Target, an acyltransferase from Lactobacillaceae: MNISKFLSMNNIIKSKLKIIFFKIIYHHQLFGAKSIRFRKRFNIQIGKYGRVYIGNRVFFNNDVSVNALECISIGDDVIIGENVKIYDHNHVFGGDSQVVEKHKFKTSPIKIGDNVWIGSNVTILKGVTIGDRSIISAGSVINKDVSSDVIYQQKRISNETVITYYD

Starting nanobody binder, numbered sequentially along the chain: DVQLVESGGGLVQAGGSLGLSCAASGTISSVIAMGWYRQAPGKQREMVATSRFFGTTLYADSAKGRFTISRDNAKNTVYLQMNSLKPEDTAVYYCNYILSADFEFIGLYWGQGTQVTVSS

The two are predicted to dock like this:
């Protein structure tokens, strides 16, 4: 057996075992995920009332996390780059008190369509729908819907302000 | 830099066949999609066929059943086999590559185009 082929087979086996583990832990909350592949430190976290749907032939690169309190769905034939974070919720902190309860979170479902390509270091925020066959440029923070069949890019504008020193 | 060169165009009689190829040269990293578009005189450029990651293919309705897209990733080449050609297939055909590198979208690249003329 070629060493490269052996390592490839071992990685496939480890991935299948990890998916089975997630399906056992989240058996009423994680759906699909029949033919997904992932690299290191992929994680799924589903809150008490959350649901996650993952279609067929989905690839998660290193350090991807899927974090659901309500619903995150991912279609078929999706590639997700390194360090992508998907959150269907935000923390809301009150004035003088720090209370973390369900009603202090705002949730809104996320839907990622079919044949979507998501670049590295993308953050997908609550309530976003990403249309089919779209490409999300690396480093984007997605806080609004993305149409189907587009390349989504965010331009950056830089400013410089001279530091004023006082003694 | 990336350069795309189409070949295989020409004059053919209705009902005939042509094979187009598009070779990419330069620094080619990961390919998100390779596709064929066409533009007839006085019309907008339109998609004909696209080969995307995971082997997903898309065809315009006018091309389904007659045209076949294929790719050779080792040669960075995409092909379009066109059968049962009709006069309305007459156009300049352009190839298109969508590339990425190290998890970042790099850009869209277009070839110079190759003329296909279908006579009745």

All structures and binding effects described here were predicted by computation, and none was measured.

## Round 1: F53L+L108I

The first round altered two hydrophobic residues of the binder. F53, in CDR2, lay against target I79, N115 and W117, while L108, in CDR3, contacted target I151. The pair was predicted to be strongly damaging. The variant could not be placed reliably on the target, so its contacts were unknown. Leucine may have covered less surface than the phenylalanine ring, but the two substitutions were not separated. The starting design remained the current lead.

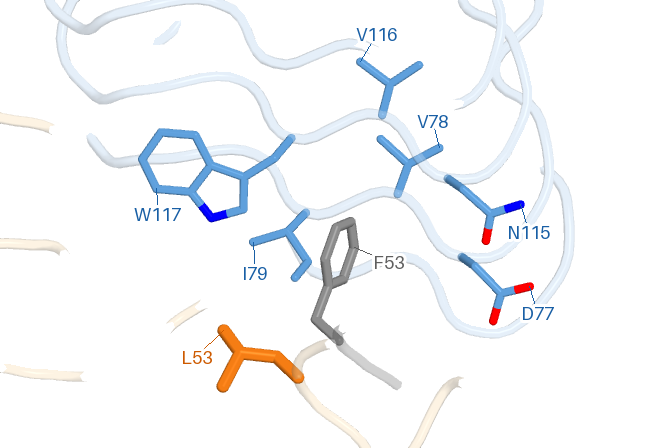
Binder F53L is shown near target I79, N115 and W117, with the old side chain in gray, the new one in orange and target residues in blue. Only one of the repeated predictions is pictured each time, with dashes for its possible hydrogen bonds; the text goes by what most predictions agree on, which may be fewer bonds.

## Round 2: I32T+I98V+L108F

Binder I32, in CDR1, rested on target W117 and I135. In CDR3, I98 also touched target I135, and L108 touched target I151. Replacing all three was predicted to be severely damaging, and no dependable binding arrangement emerged. Threonine and valine each removed nonpolar bulk beside target I135, which could have loosened the packing there, although the larger ring at binder position 108 might also have contributed.

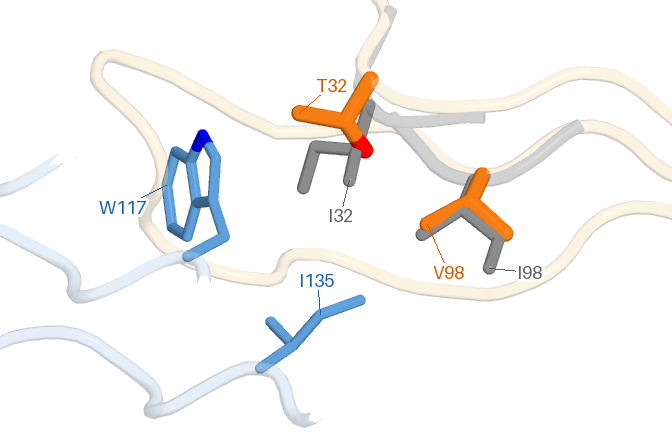
Binder I32T and I98V are shown beside target W117 and I135, with the variant superimposed on the earlier complex.

## Round 3: I32M

This round changed only binder I32, the CDR1 contact with target W117 and I135. Methionine was predicted to be highly damaging, leaving the binder's position on the target uncertain. Because methionine is also hydrophobic, the result suggested that nonpolar character alone was insufficient. Its longer, flexible chain may have been a poor match for a space suited to branched isoleucine.

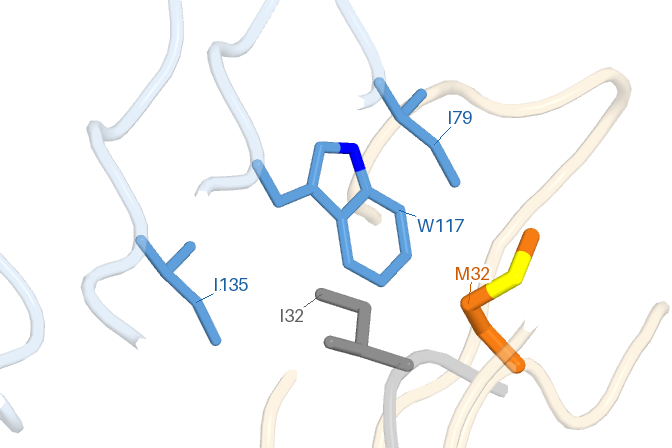
Binder I32M is shown with target I79, W117 and I135.

## Round 4: E104R

Binder E104, in CDR3, lay against target A138, and arginine reversed its charge. The reversal was predicted to be strongly damaging, and no reliable complex was obtained. A contact with alanine did not explain such a large effect. The added length or positive charge may have disturbed the loop or its approach to the target.

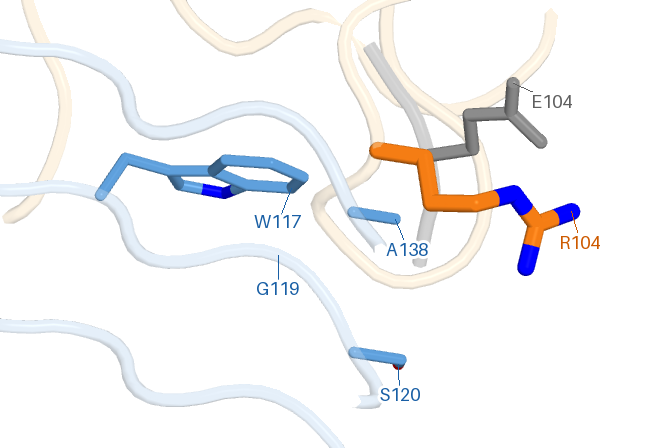
Binder E104R is shown near target W117, S120 and A138, with the variant superimposed on the earlier complex.

## Round 5: F53L+S100T+E104D

Three chemically modest substitutions were combined. Binder F53 contacted target I79, N115 and W117, binder S100 also touched target W117, and binder E104 touched target A138. Together they were predicted to be severely damaging, again without a trustworthy model of the complex. The F53L substitution shared with round 1 pointed toward a need for the aromatic ring, but the branched threonine or shorter aspartate could also have been responsible.

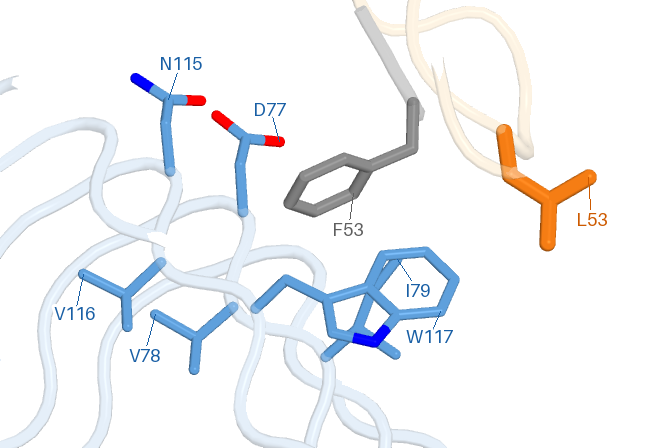
Binder F53L is shown among target V78, I79, N115, V116 and W117.

## Round 6: L58Y

Binder L58, in CDR2, contacted target R133. Its replacement by tyrosine was predicted to be advantageous, and the variant became the current lead. Y58 kept the contact with target R133 and extended to target N115, while binder T56 largely withdrew from that asparagine. The gain probably came from the flat tyrosine ring, which can lie along arginine and amide side chains while presenting a polar edge.

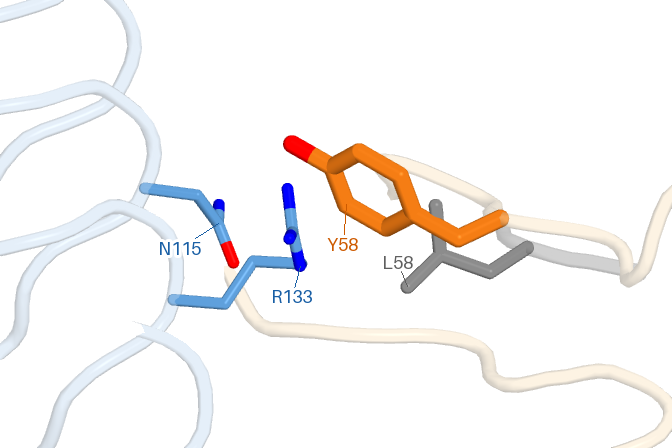
Binder L58Y is shown beside target N115 and R133.

## Round 7: I32V

Valine shortened binder I32, which sat against target W117 and I135, by a single methyl group. Even this small change was predicted to be highly damaging relative to the current lead. V32 still touched both target residues, but binder F53 lost contacts that it had made with target V78 and V116 in the lead. The full isoleucine side chain may therefore have helped to seat the nearby CDR2 ring.

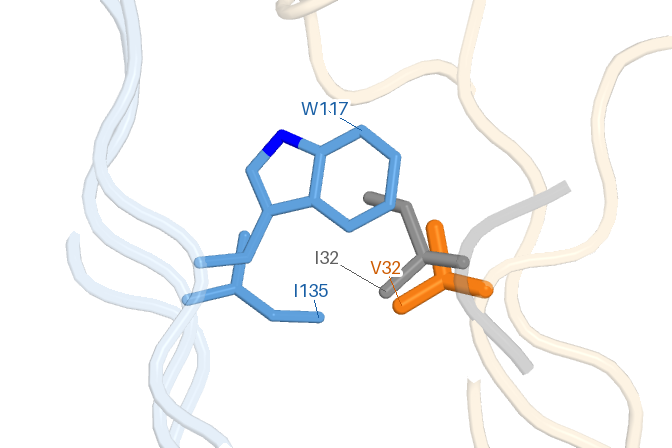
Binder I32V is shown against target W117 and I135.

## Round 8: I32L+F103S

Binder I32 contacted target W117 and I135. Binder F103, in CDR3, had touched target N61 in the starting design but only grazed target A138 in the current lead. The double substitution was predicted to be strongly damaging. L32 retained the same partners, S103 remained marginal, and binder I106 gained a contact with target W117, so the contacts offered no clear explanation. The earlier sensitivity of position 32 made leucine's different branching a plausible, though unproven, cause.

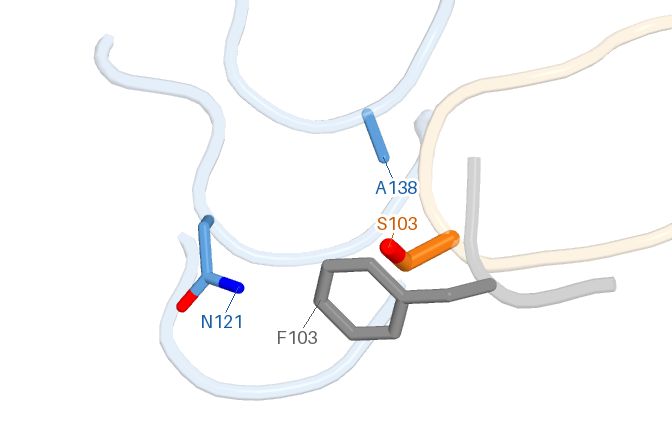
Binder F103S is shown near target N121 and A138.

## Round 9: Y58R+I106L

Binder Y58 lay against target N115 and R133, whereas binder I106, in CDR3, had no consistent partner on the target. This combination was predicted to be severely damaging, and the variant had no well-defined binding position. Arginine removed the aromatic ring and would have brought a positive charge close to target R133, making repulsion a possible cause. An effect of I106L on the loop could not be excluded.

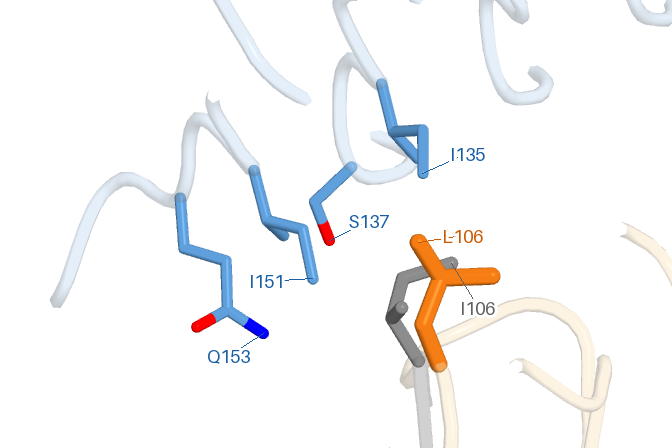
Binder I106L is shown near target I135, S137, I151 and Q153, with the variant superimposed on the earlier complex.

## Round 10: T56V+D102G+F103S

None of these binder residues was firmly engaged in the current lead. T56, in CDR2, brushed target D77 and N115. In CDR3, D102 made no lasting contact and F103 skimmed target A138. The triple substitution was predicted to be advantageous, and all three changes were carried forward.

V56 settled against target D77, and G102 lightly touched target W117. S103 now contacted target G119 and S120, forming a hydrogen bond between its own backbone and that of S120. The same serine had not made this bond in round 8, suggesting that the flexibility of the adjacent glycine let CDR3 approach the target loop. No single substitution could be credited with the gain.

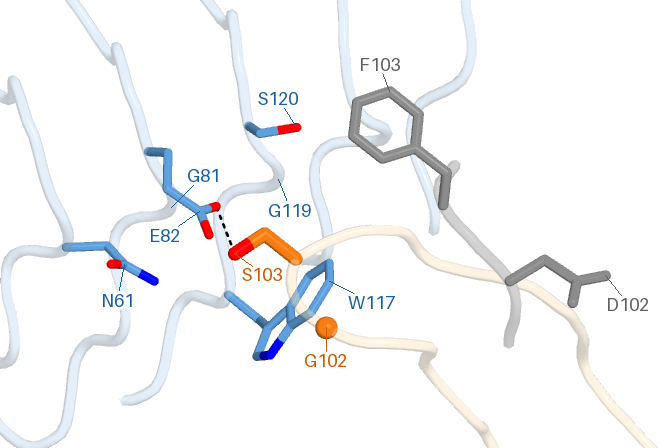
Binder F103S and D102G are shown near target E82, W117, G119 and S120, with the earlier binder superimposed on the new complex.

## Round 11: A101S+F105Y

Both substitutions added a hydroxyl group to CDR3. Binder A101 had no regular contact with the target, while binder F105 lay across target I135, I151 and Q153. The pair was predicted to be advantageous and joined the current lead. S101 still lacked a consistent partner and Y105 touched the same residues as before, so the contacts did not account for the improvement. Tyrosine may have preserved the packing against the isoleucines while better suiting the polar glutamine, but its effect was not isolated.

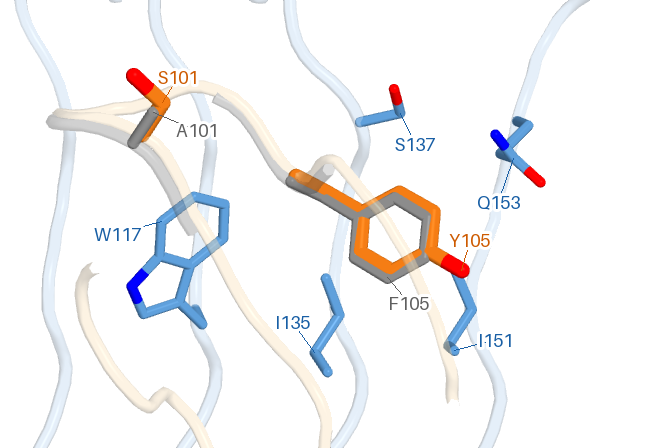
Binder F105Y and A101S are shown with target W117, I135, I151 and Q153.

## Round 12: R52N+F53H+Y58K

This round altered the CDR2 residues surrounding target N115. Binder R52 lay against target N115 and R133, hydrogen bonding to both backbones and additionally to the asparagine itself. Binder F53 covered target V78, I79, N115, V116 and W117, and binder Y58 contacted target N115 and R133.

The set was predicted to be highly damaging, and no credible complex resulted. Asparagine probably lacked the reach for the arginine's hydrogen bonds, histidine put polarity on a largely nonpolar patch, and lysine placed positive charge near target R133. Any of these could have contributed.

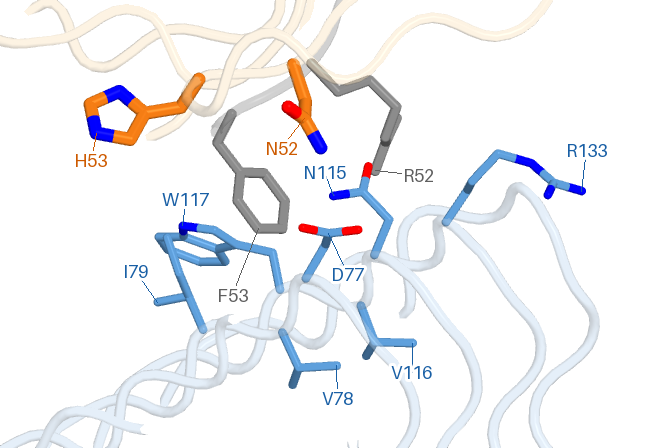
Binder R52N and F53H are shown near target I79, N115, W117 and R133, with the variant superimposed on the earlier complex.

## Round 13: V56H

Binder V56, which rested against target D77, was replaced by the larger, polar histidine. The substitution was predicted to be strongly damaging. H56 formed a hydrogen bond with target D77 and also reached target N115. However, binder R52 and Y58 lost their packing against N115, and binder F53 lost contact with target V78. The ring apparently crowded its CDR2 neighbors, at a cost that the new hydrogen bond did not offset.

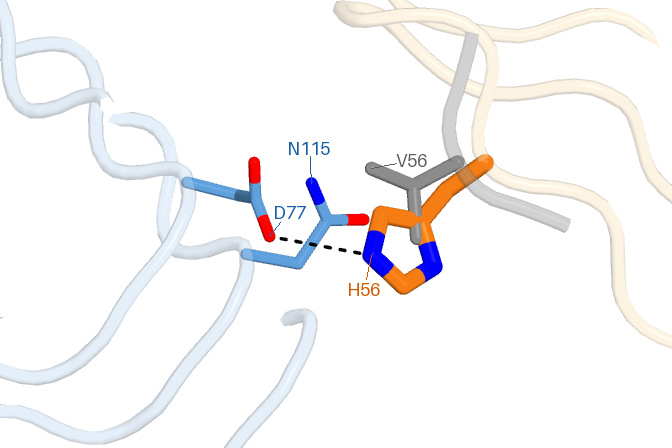
Binder V56H is shown beside target D77 and N115.

## Round 14: V56I+Y105W

Two side chains were enlarged: binder V56, against target D77, and binder Y105, against target I135, I151 and Q153. The pair was predicted to be damaging, though less so than V56H. I56 kept D77 and added target N115, whereas W105 left its former partners and only grazed target S137.

Other CDR3 contacts shifted too. Binder E104 gained a backbone hydrogen bond with target S137, and binder I106 moved against target I135 and S137. Meanwhile, binder S103 lost its hydrogen bond and packing with target S120, and binder L108 lost target I151. Tryptophan was probably too bulky for the tyrosine's site, although V56I may have shared the cost.

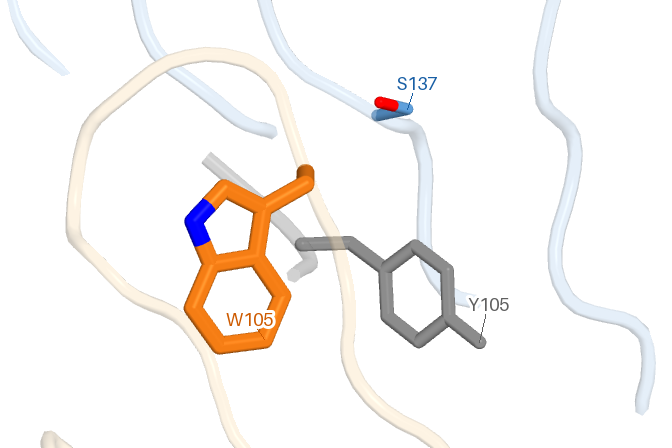
Binder Y105W is shown near target S137, with the earlier binder superimposed on the new complex.

## Round 15: R52H+F53L+S100T

Binder R52 supplied the hydrogen bonds to target N115 and R133, binder F53 covered the patch running from target V78 to W117, and binder S100 touched target W117. Changing them together was predicted to be severely damaging, and the binding arrangement was unresolved. Histidine was unlikely to reproduce arginine's reach, and F53L again removed the ring. As in round 5, the effect of S100T could not be separated.

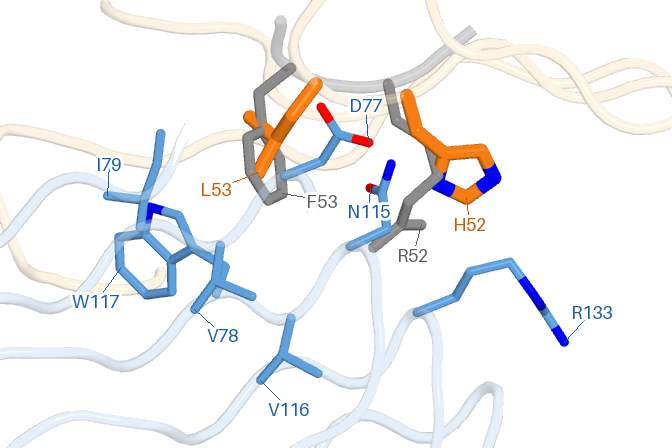
Binder F53L and R52H are shown with target I79, N115, W117 and R133.

## Round 16: Y58W

Tryptophan enlarged the ring of binder Y58, which contacted target N115 and R133. This substitution was predicted to be damaging. W58 retained R133 but lost N115, resembling the original leucine in its contacts. Tyrosine therefore seemed to owe its advantage to a shape that met both target residues, rather than to aromatic bulk alone.

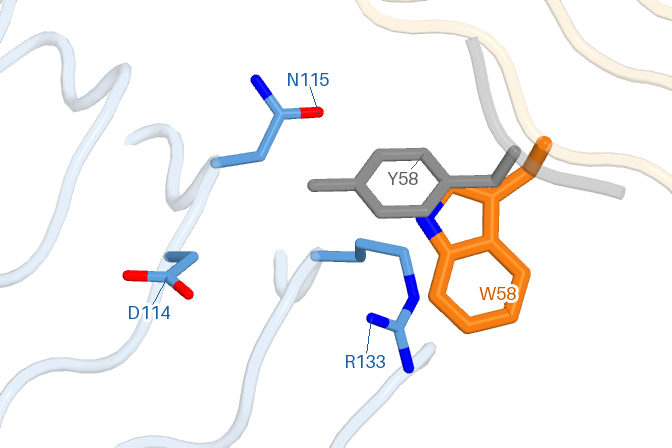
Binder Y58W is shown near target D114, N115 and R133.

## Overall design and target preferences

The best design was the lead from round 11, carrying T56V+L58Y+A101S+D102G+F103S+F105Y. It was predicted to bind far better than the starting nanobody, and its interface was modelled with confidence.

Final sequence: DVQLVESGGGLVQAGGSLGLSCAASGTISSVIAMGWYRQAPGKQREMVATSRFFGVTYYADSAKGRFTISRDNAKNTVYLQMNSLKPEDTAVYYCNYILSSGSEYIGLYWGQGTQVTVSS

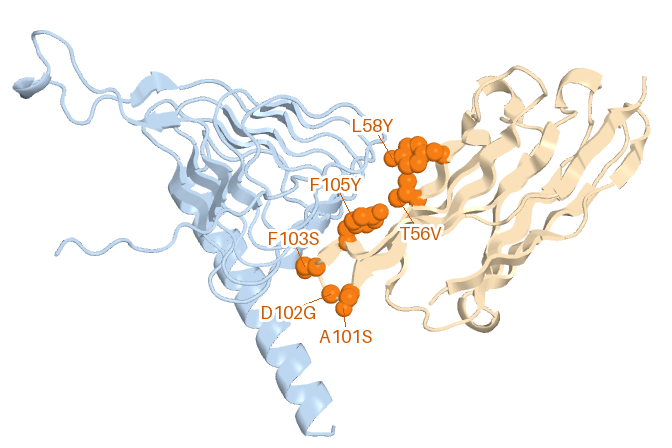
The final complex is shown with the target in pale blue, the binder in pale orange and the side chains that differ from the start as orange spheres.

The predictions favored closely fitted nonpolar side chains on the target strand surface around I79, W117 and I135. Binder position 32 did best with isoleucine, as even valine or methionine alone was strongly damaging. Phenylalanine was preferred at binder position 53, although its replacements were only tested in combination. Binder F54, against target R57, D77 and I79, was never varied.

Around target N115 and R133, the models favored arginine at binder position 52 for hydrogen bonding, tyrosine at 58 to span both residues, and a compact side chain such as valine at 56. In CDR3, they favored a tyrosine-sized ring at 105, with I98 and L108 completing the cover of target I135 and I151. Small residues at binder positions 100 to 103 suited the region near target W117 and S120, and in the final model binder S103 also hydrogen bonded to target E82.

The predictions argued against histidine at binder position 56, tryptophan at 58 and arginine at 104 and, less directly, against a positive charge at 58 or tryptophan at 105. Added bulk or a new hydrogen bond was not favored when it came at the expense of existing contacts.